Student: How does a binder grip a surface where hydrophobic strand residues lie among acidic side chains and arginines? The target is the bacterial small ribosomal subunit protein bS6.

Target: MPNYELVVIYDPFLQDADYAAELERLKELISRRGGEVSNVDVWGRRRLAYPISKKLEGYYVVASFSGNIPGKDLADVQRTLRLNENVLRVMLTRMPEIKKSKAKKAEKPAKVEVETRSAGDAGAAAFGSAE

Starting minibinder: SGFRLVKISKEEAKEAYRIWKERGVRYALYFGFQGLLPFGEEDEPVTLEELKEAARGFVEEMRKEYPDLEEVEEFYRAVERELKRLEQ

Here is the predicted structure of the unmutated complex.
């Protein structure tokens, strides 16, 4: 089943109750489109690598979810968040699935073993030349 | 790739390194990509392969820009190990 990570950077000047409401809306939005949310990591208020809308900080949330979700529904999740005035940025990443054991793939000998990666070790940080 | 990369300062590079140590490479990358918009099809999910290529470009650029900063060198090696692992 496909796995996704959705990064949402919220306005840094909301109240705690507003963030709580946004997190509930985020989970509902994903669930309504067929996603099963497995984790919501509230990274919190952090310095931005560059200013967005003249703000120097953002409130980062990383939601992990899975599901066989049509592309139009994934697009709708992202578009809904981009229209939200409290959201500065949205990035949706499709993660690799955890591979089944080689026993499941024994009848396909060319690629029987696939290692599962631990979380937290993807490549880091952005920047080549800015355009 | 479909990313627009923004050059970050030495201080932001150190912050990316610290985030890597705390939360892992993907989160450091999310910090560095904090508002990068994919070119073209904005609603398509970013693949891990695309994220890996952006990470490579970023780390190579930071290494050129700050060659004496040990945090960047350690981070570069960590990214290279992760990229090799994901290529398997």
């Amino acid at each position: 089943m496909p796995n996704y990570e959705l990064v949402v950077i919220y306005d840094p000047f909301l109240q705690d109750a507003d963030y709580a409401a946004e997190l509930e809306r985020l989970k509902e939005l994903i669930s309504r489109r067929g996603g099963e949310v497995s984790n919501v990591d509230v990274w919190g208020r952090r310095r931005l690598a560059y200013p967005i809308s003249k703000k120097l900080e953002g409130y980062y949330v990383v939601a992990s979810f899975s599901g066989n979700i049509p592309g139009k529904d994934l697009a709708d999740v992202q578009r809904t968040l981009r229209l939200n005035e409290n959201v500065l940025r949205v990035m949706l990443t499709r993660m690799p699935e955890i591979k089944k054991s080689k026993a499941k793939k024994a009848e396909k000998p060319a690629k029987v073993e696939v290692e599962t990666r631990s979380a937290g070790d993807a490549g880091a940080a952005a920047f080549g030349s800015a355009e | 790739s479909g990313f627009r990369l923004v050059k970050i300062s030495k201080e932001e590079a150190k912050e990316a390194y610290r985030i890597w140590k705390e939360r892992g490479v993907r989160y450091a990358l999310y910090f560095g990509f904090q508002g990068l918009l994919p070119f073209g099809e904005e609603d398509e999910p970013v693949t891990l392969e695309e994220l890996k290529e952006a990470a490579r470009g970023f780390v190579e650029e930071m290494r050129k820009e700050y060659p004496d900063l040990e945090e960047v060198e350690e981070f570069y090696r960590a990214v290279e190990r992760e990229l090799k692992r994901l290529e398997q």

Tutor: It has to cover the nonpolar patches while leaving nearby charges with partners or water. Every structure and outcome here is a model's prediction, plausible but unconfirmed by measurement.

Student: What does V46→M do in the binder's loop?

Tutor: It is predicted to impair binding. V46 rests against target M91, and its backbone hydrogen-bonds with target L92 and R94. The variant cannot be placed reliably, but a β-branched valine may support that extended backbone better than methionine.

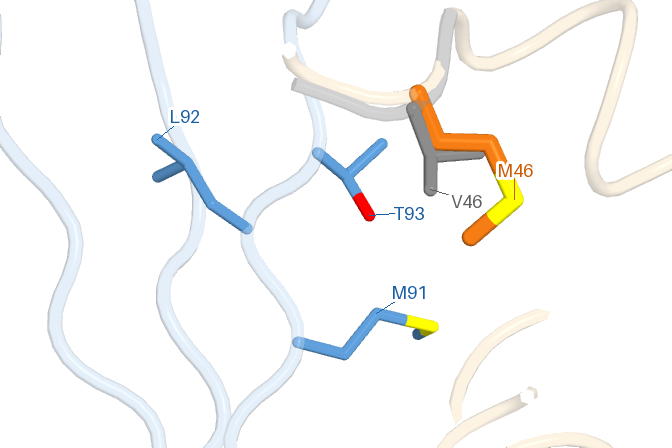
V46→M beside target M91, L92 and T93, with the old side chain gray, the new one orange and target residues blue. In every panel, a dashed line is a polar contact in that particular model; the text goes by what most predictions agree on, which may be fewer bonds.

Student: And Y27→R/L29→Q, in helix 2?

Tutor: Predicted binding is weaker. Y27 hydrogen-bonds to target D41 and lies against W43 and V62, while L29 has no lasting contact. Losing the ring may matter, but the new arrangement is uncertain and either replacement could be responsible.

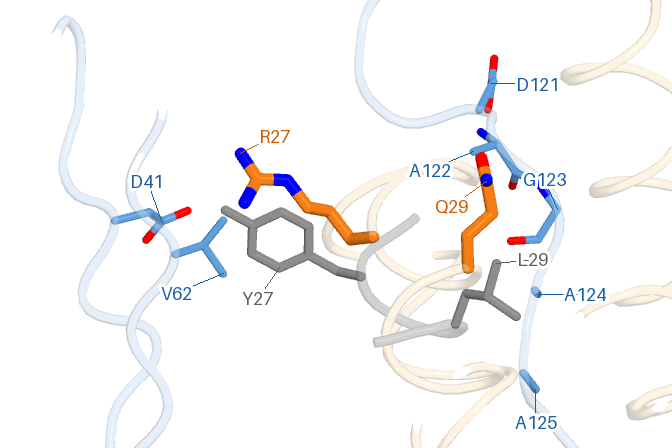
Y27→R/L29→Q, with target residues including D41, V62 and A124.

Student: What about Y30→F, in the same helix?

Tutor: That variant is inferior by the score, and its position on the target is unresolved. Y30 contacts target V7, V62 and M91 and hydrogen-bonds to E5. Phenylalanine lacks only the hydroxyl, so that bond probably matters.

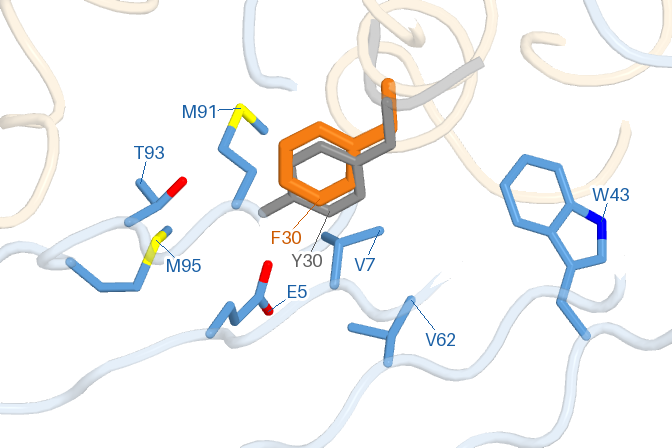
Y30→F among target E5, V7, V62 and M91.

Student: How does A28→R/L86→M fare?

Tutor: It is predicted to destabilize the complex. Neither A28 in helix 2 nor L86 in helix 4 touches the target consistently, and no dependable pose emerges, so contacts do not explain this.

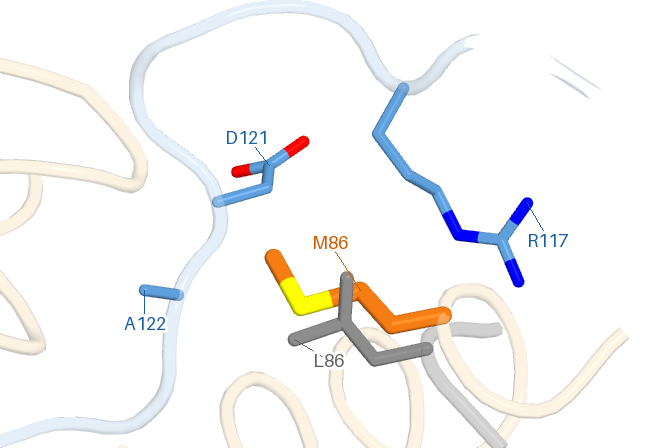
L86→M near target R117, D121 and A122.

Student: What happens with P45→K/E87→K?

Tutor: Predicted binding is much weaker, with no clear docking arrangement. The loop's P45 sits against target L92, while E87 in helix 4 has no regular partner. Lysine may suit that nonpolar contact poorly, though the pair also makes the binder more positive near several target arginines.

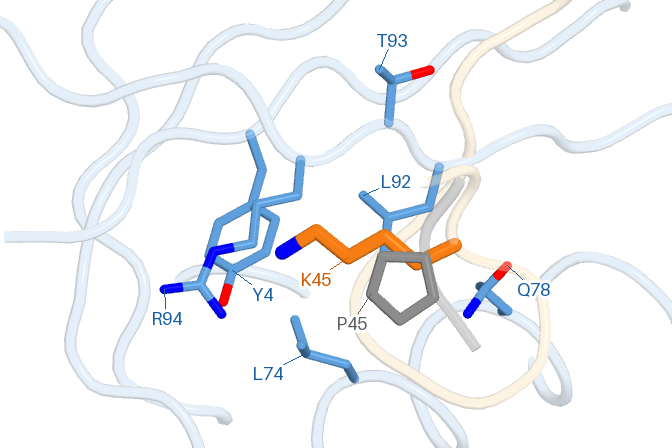
P45→K near target Y4, L74 and L92.

Student: And D43→W, in that loop?

Tutor: It is predicted to be damaging. D43 forms a salt bridge with target R82, touches A75 and hydrogen-bonds through its backbone to Q78. Tryptophan's contacts are uncertain, but it cannot supply the charge, which may explain the loss.

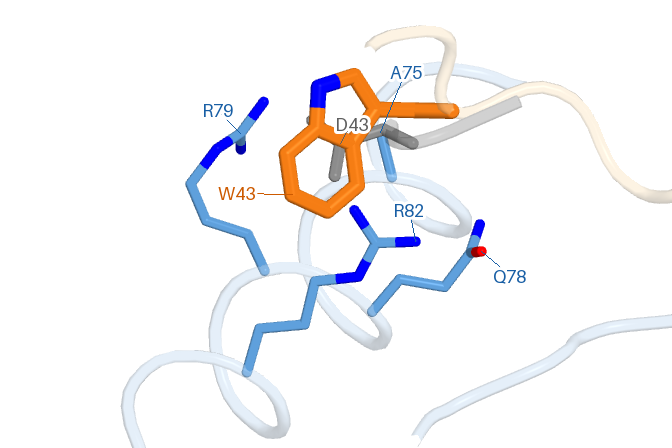
D43→W beside target A75, Q78 and R82.

Student: What about E12→K/P45→E?

Tutor: This pair is far inferior by the score and yields no trustworthy pose. E12, in helix 1, pairs with target R47, which lysine could repel. Glutamate also puts a charge where proline meets target L92. Their effects cannot be separated.

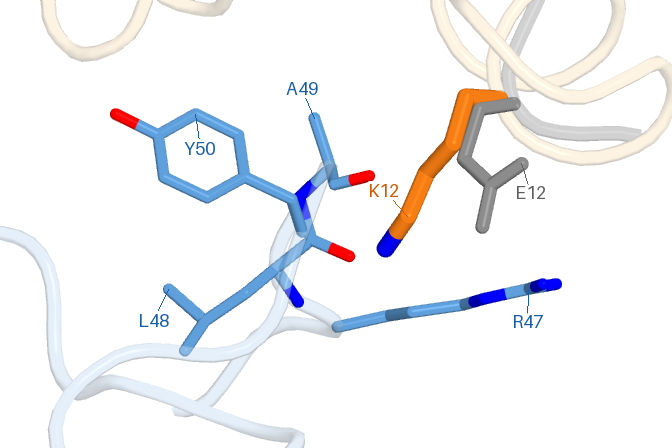
E12→K near target R47, L48, A49 and Y50.

Student: And P45→V/A55→V?

Tutor: Binding is predicted to weaken. Valine keeps position 45 nonpolar but lacks proline's backbone constraint, which might help hold the loop against target L92. That is tentative, since the pose is unresolved and A55, in helix 3 without steady target contact, changes too.

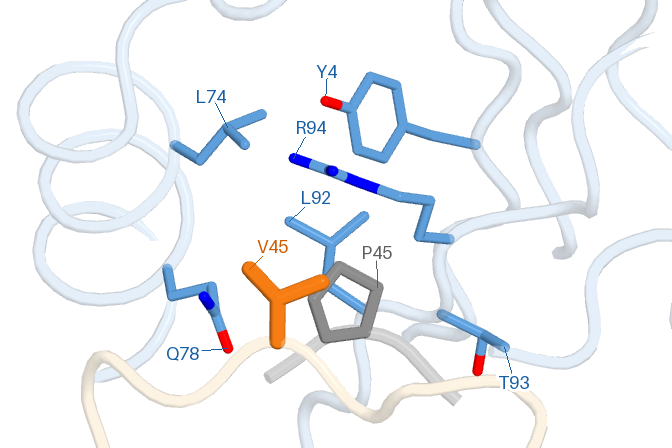
P45→V near target Y4, L74 and L92.

Student: What does I8→M/V25→K do?

Tutor: It is predicted to impair binding. I8, in a loop, only grazes target A49, and V25 in helix 2 has no persistent contact. With no reliable placement for the variant, the cause is unclear.

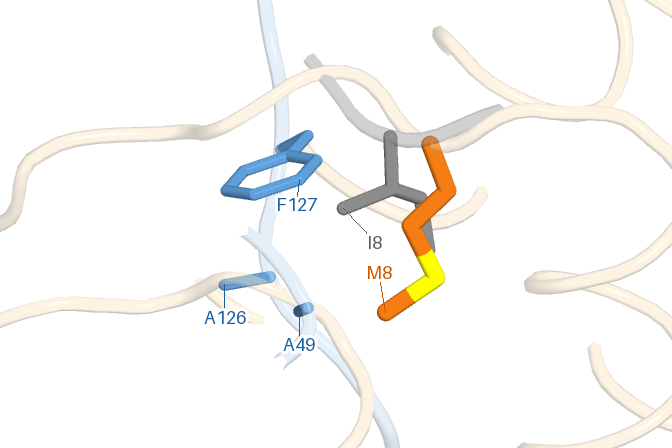
I8→M near target A49, A126 and F127.

Student: And T47→F, in the loop before helix 3?

Tutor: It is predicted to destabilize the complex greatly. T47 only brushes target R94, and the variant has no well-defined pose. Perhaps a bulky ring disturbs the backbone pairing of neighbouring binder V46.

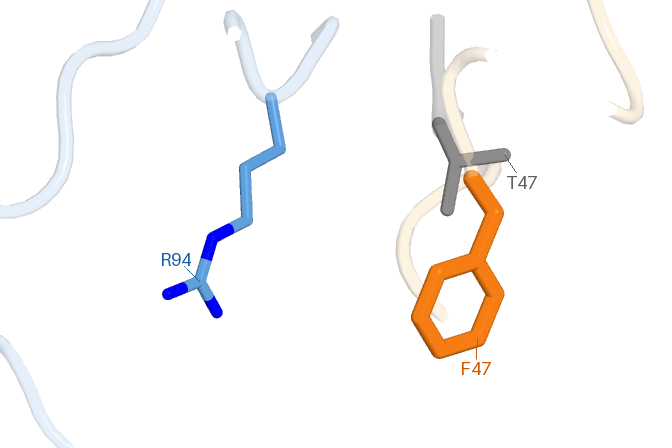
T47→F beside target R94.

Student: What about E12→L?

Tutor: Predicted binding is stronger, making this the best design so far. The salt bridge to target R47 gives way to leucine packing against target A49, and the binder shifts. An exposed ion pair often contributes little, so covering nonpolar surface may be worth more.

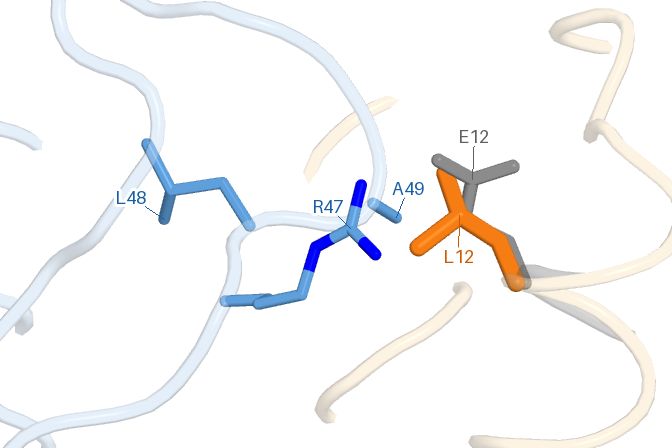
E12→L beside target R47, L48 and A49.

Student: With L12 kept, what does G35→E do in helix 2?

Tutor: It is predicted to be tolerated, with essentially no change. Glutamate lies against target Y50, which glycine scarcely reaches, and a shifted pose brings binder F33 onto target I9 and R89. The added contacts bring no evident gain, and G35 stays.

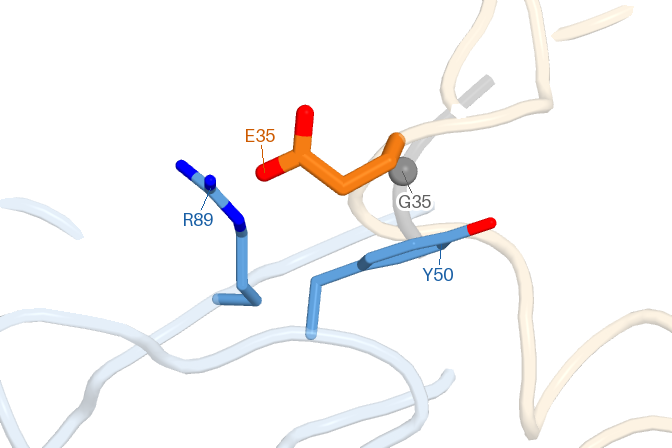
G35→E with target Y50 and R89.

Student: And F31→K, also in helix 2?

Tutor: It is predicted to be highly damaging. F31 covers target L48 and A49. Lysine's placement is uncertain, but it would trade a hydrophobic ring for a charge that is costly to bury, near target R46 and R47.

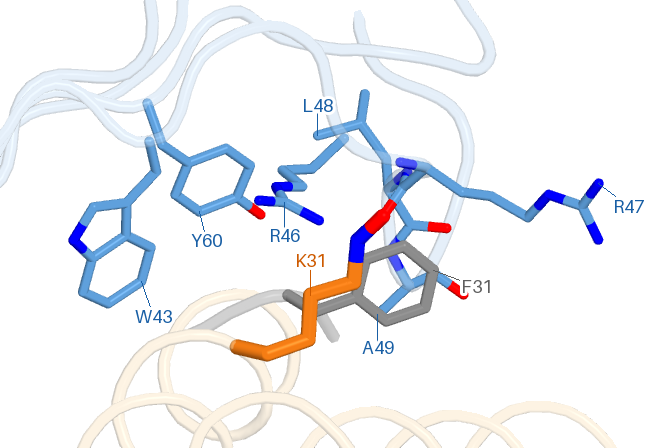
F31→K among target R46, R47, L48 and A49.

Student: How does Y30→M compare?

Tutor: It is inferior by the score to the best design so far, and no convincing pose appears. Y30 here contacts target V7 and M91 and still hydrogen-bonds to E5. Like phenylalanine, methionine lacks the hydroxyl, again suggesting that hydrophobicity alone is insufficient.

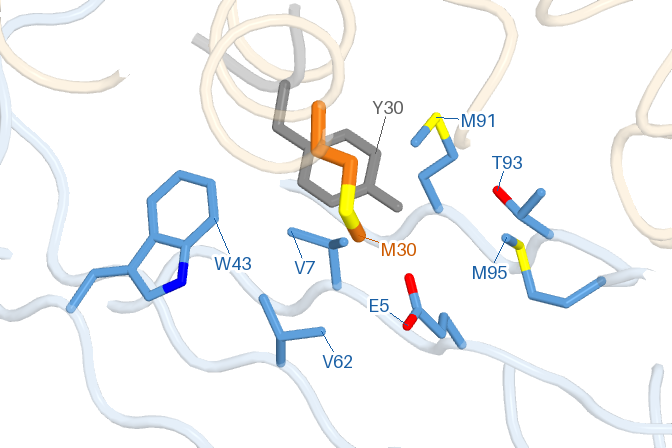
Y30→M among target E5, V7 and M91.

Student: What about F33→W, further along that helix?

Tutor: Predicted binding is weaker. Either ring touches target M91, but with tryptophan the binder moves. Binder E15 gains contact with target R47 but loses its salt bridge to R46, which binder R23 now approaches, like charge against like. Binder I19 and Y27 lose packing against target R46 and D41, respectively. The larger ring seems to displace useful contacts.

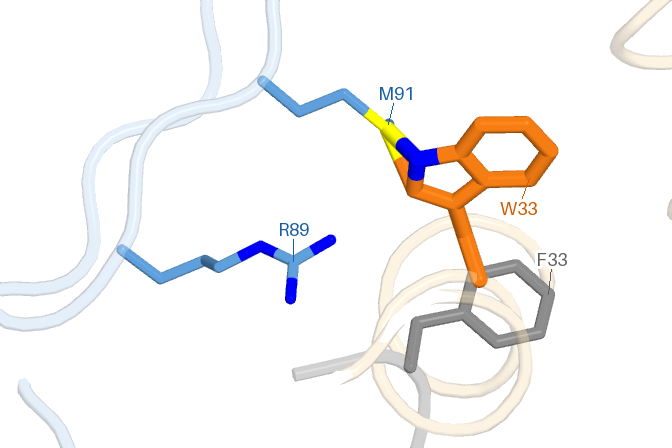
F33→W beside target R89 and M91.

Student: And G57→V/E80→M, in helices 3 and 4?

Tutor: The pair is predicted to improve binding greatly and is kept. Neither position contacts the target steadily, before or after. The pose shifts, with binder R26 packing against target E5 and F127 and binder L29 against F127, while binder Y30 leaves target M91. Better packing within the binder might be the cause, but neither replacement can be credited alone.

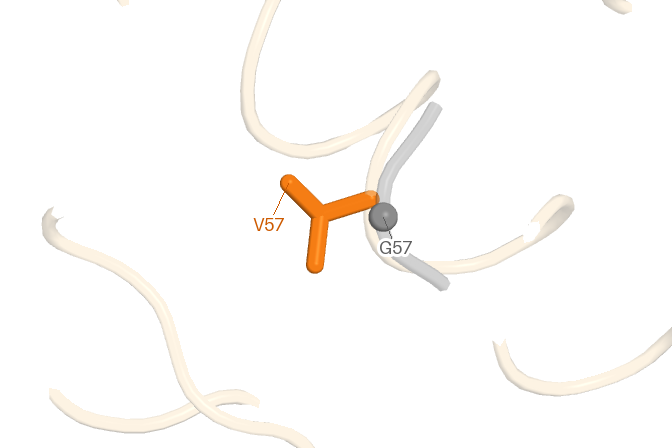
G57→V, with no target residue near enough to be drawn.

Student: Which design is best overall?

Tutor: The one carrying E12→L/G57→V/E80→M, which is far superior to the start by the score and has a confidently modelled interface.

Final design: SGFRLVKISKELAKEAYRIWKERGVRYALYFGFQGLLPFGEEDEPVTLEELKEAARVFVEEMRKEYPDLEEVEEFYRAVMRELKRLEQ

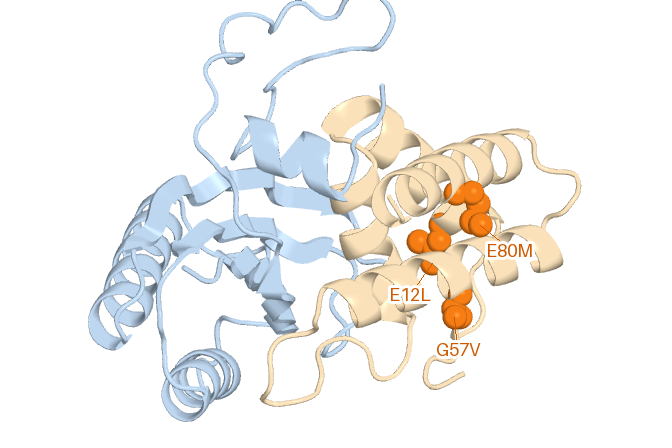
The final complex, with the target pale blue, the binder pale orange and side chains that differ from the start as orange spheres.

Student: So what does this target want from a binder?

Tutor: The predictions favor nonpolar packing bordered by specific polar contacts. Around target R47, L48 and A49, they favor leucine at binder position 12 and phenylalanine at 31. Position 30 wants tyrosine, whose hydroxyl can reach target E5, and 33 prefers phenylalanine to tryptophan. Y27 seems suited to target D41, W43 and V62, although it is never replaced alone.

In the binder's loop, they favor aspartate at 43 facing target R82, and valine at 46, where the backbone pairs with target L92 and R94. Proline at 45 looks worth keeping, though its replacements all come in pairs. The final model also sets binder R26, L29, L51 and L86 against target F127, and positions away from the interface can matter too.

The predictions argue against lysine at 31, large rings at 43 or 47, and losing the hydroxyl at 30.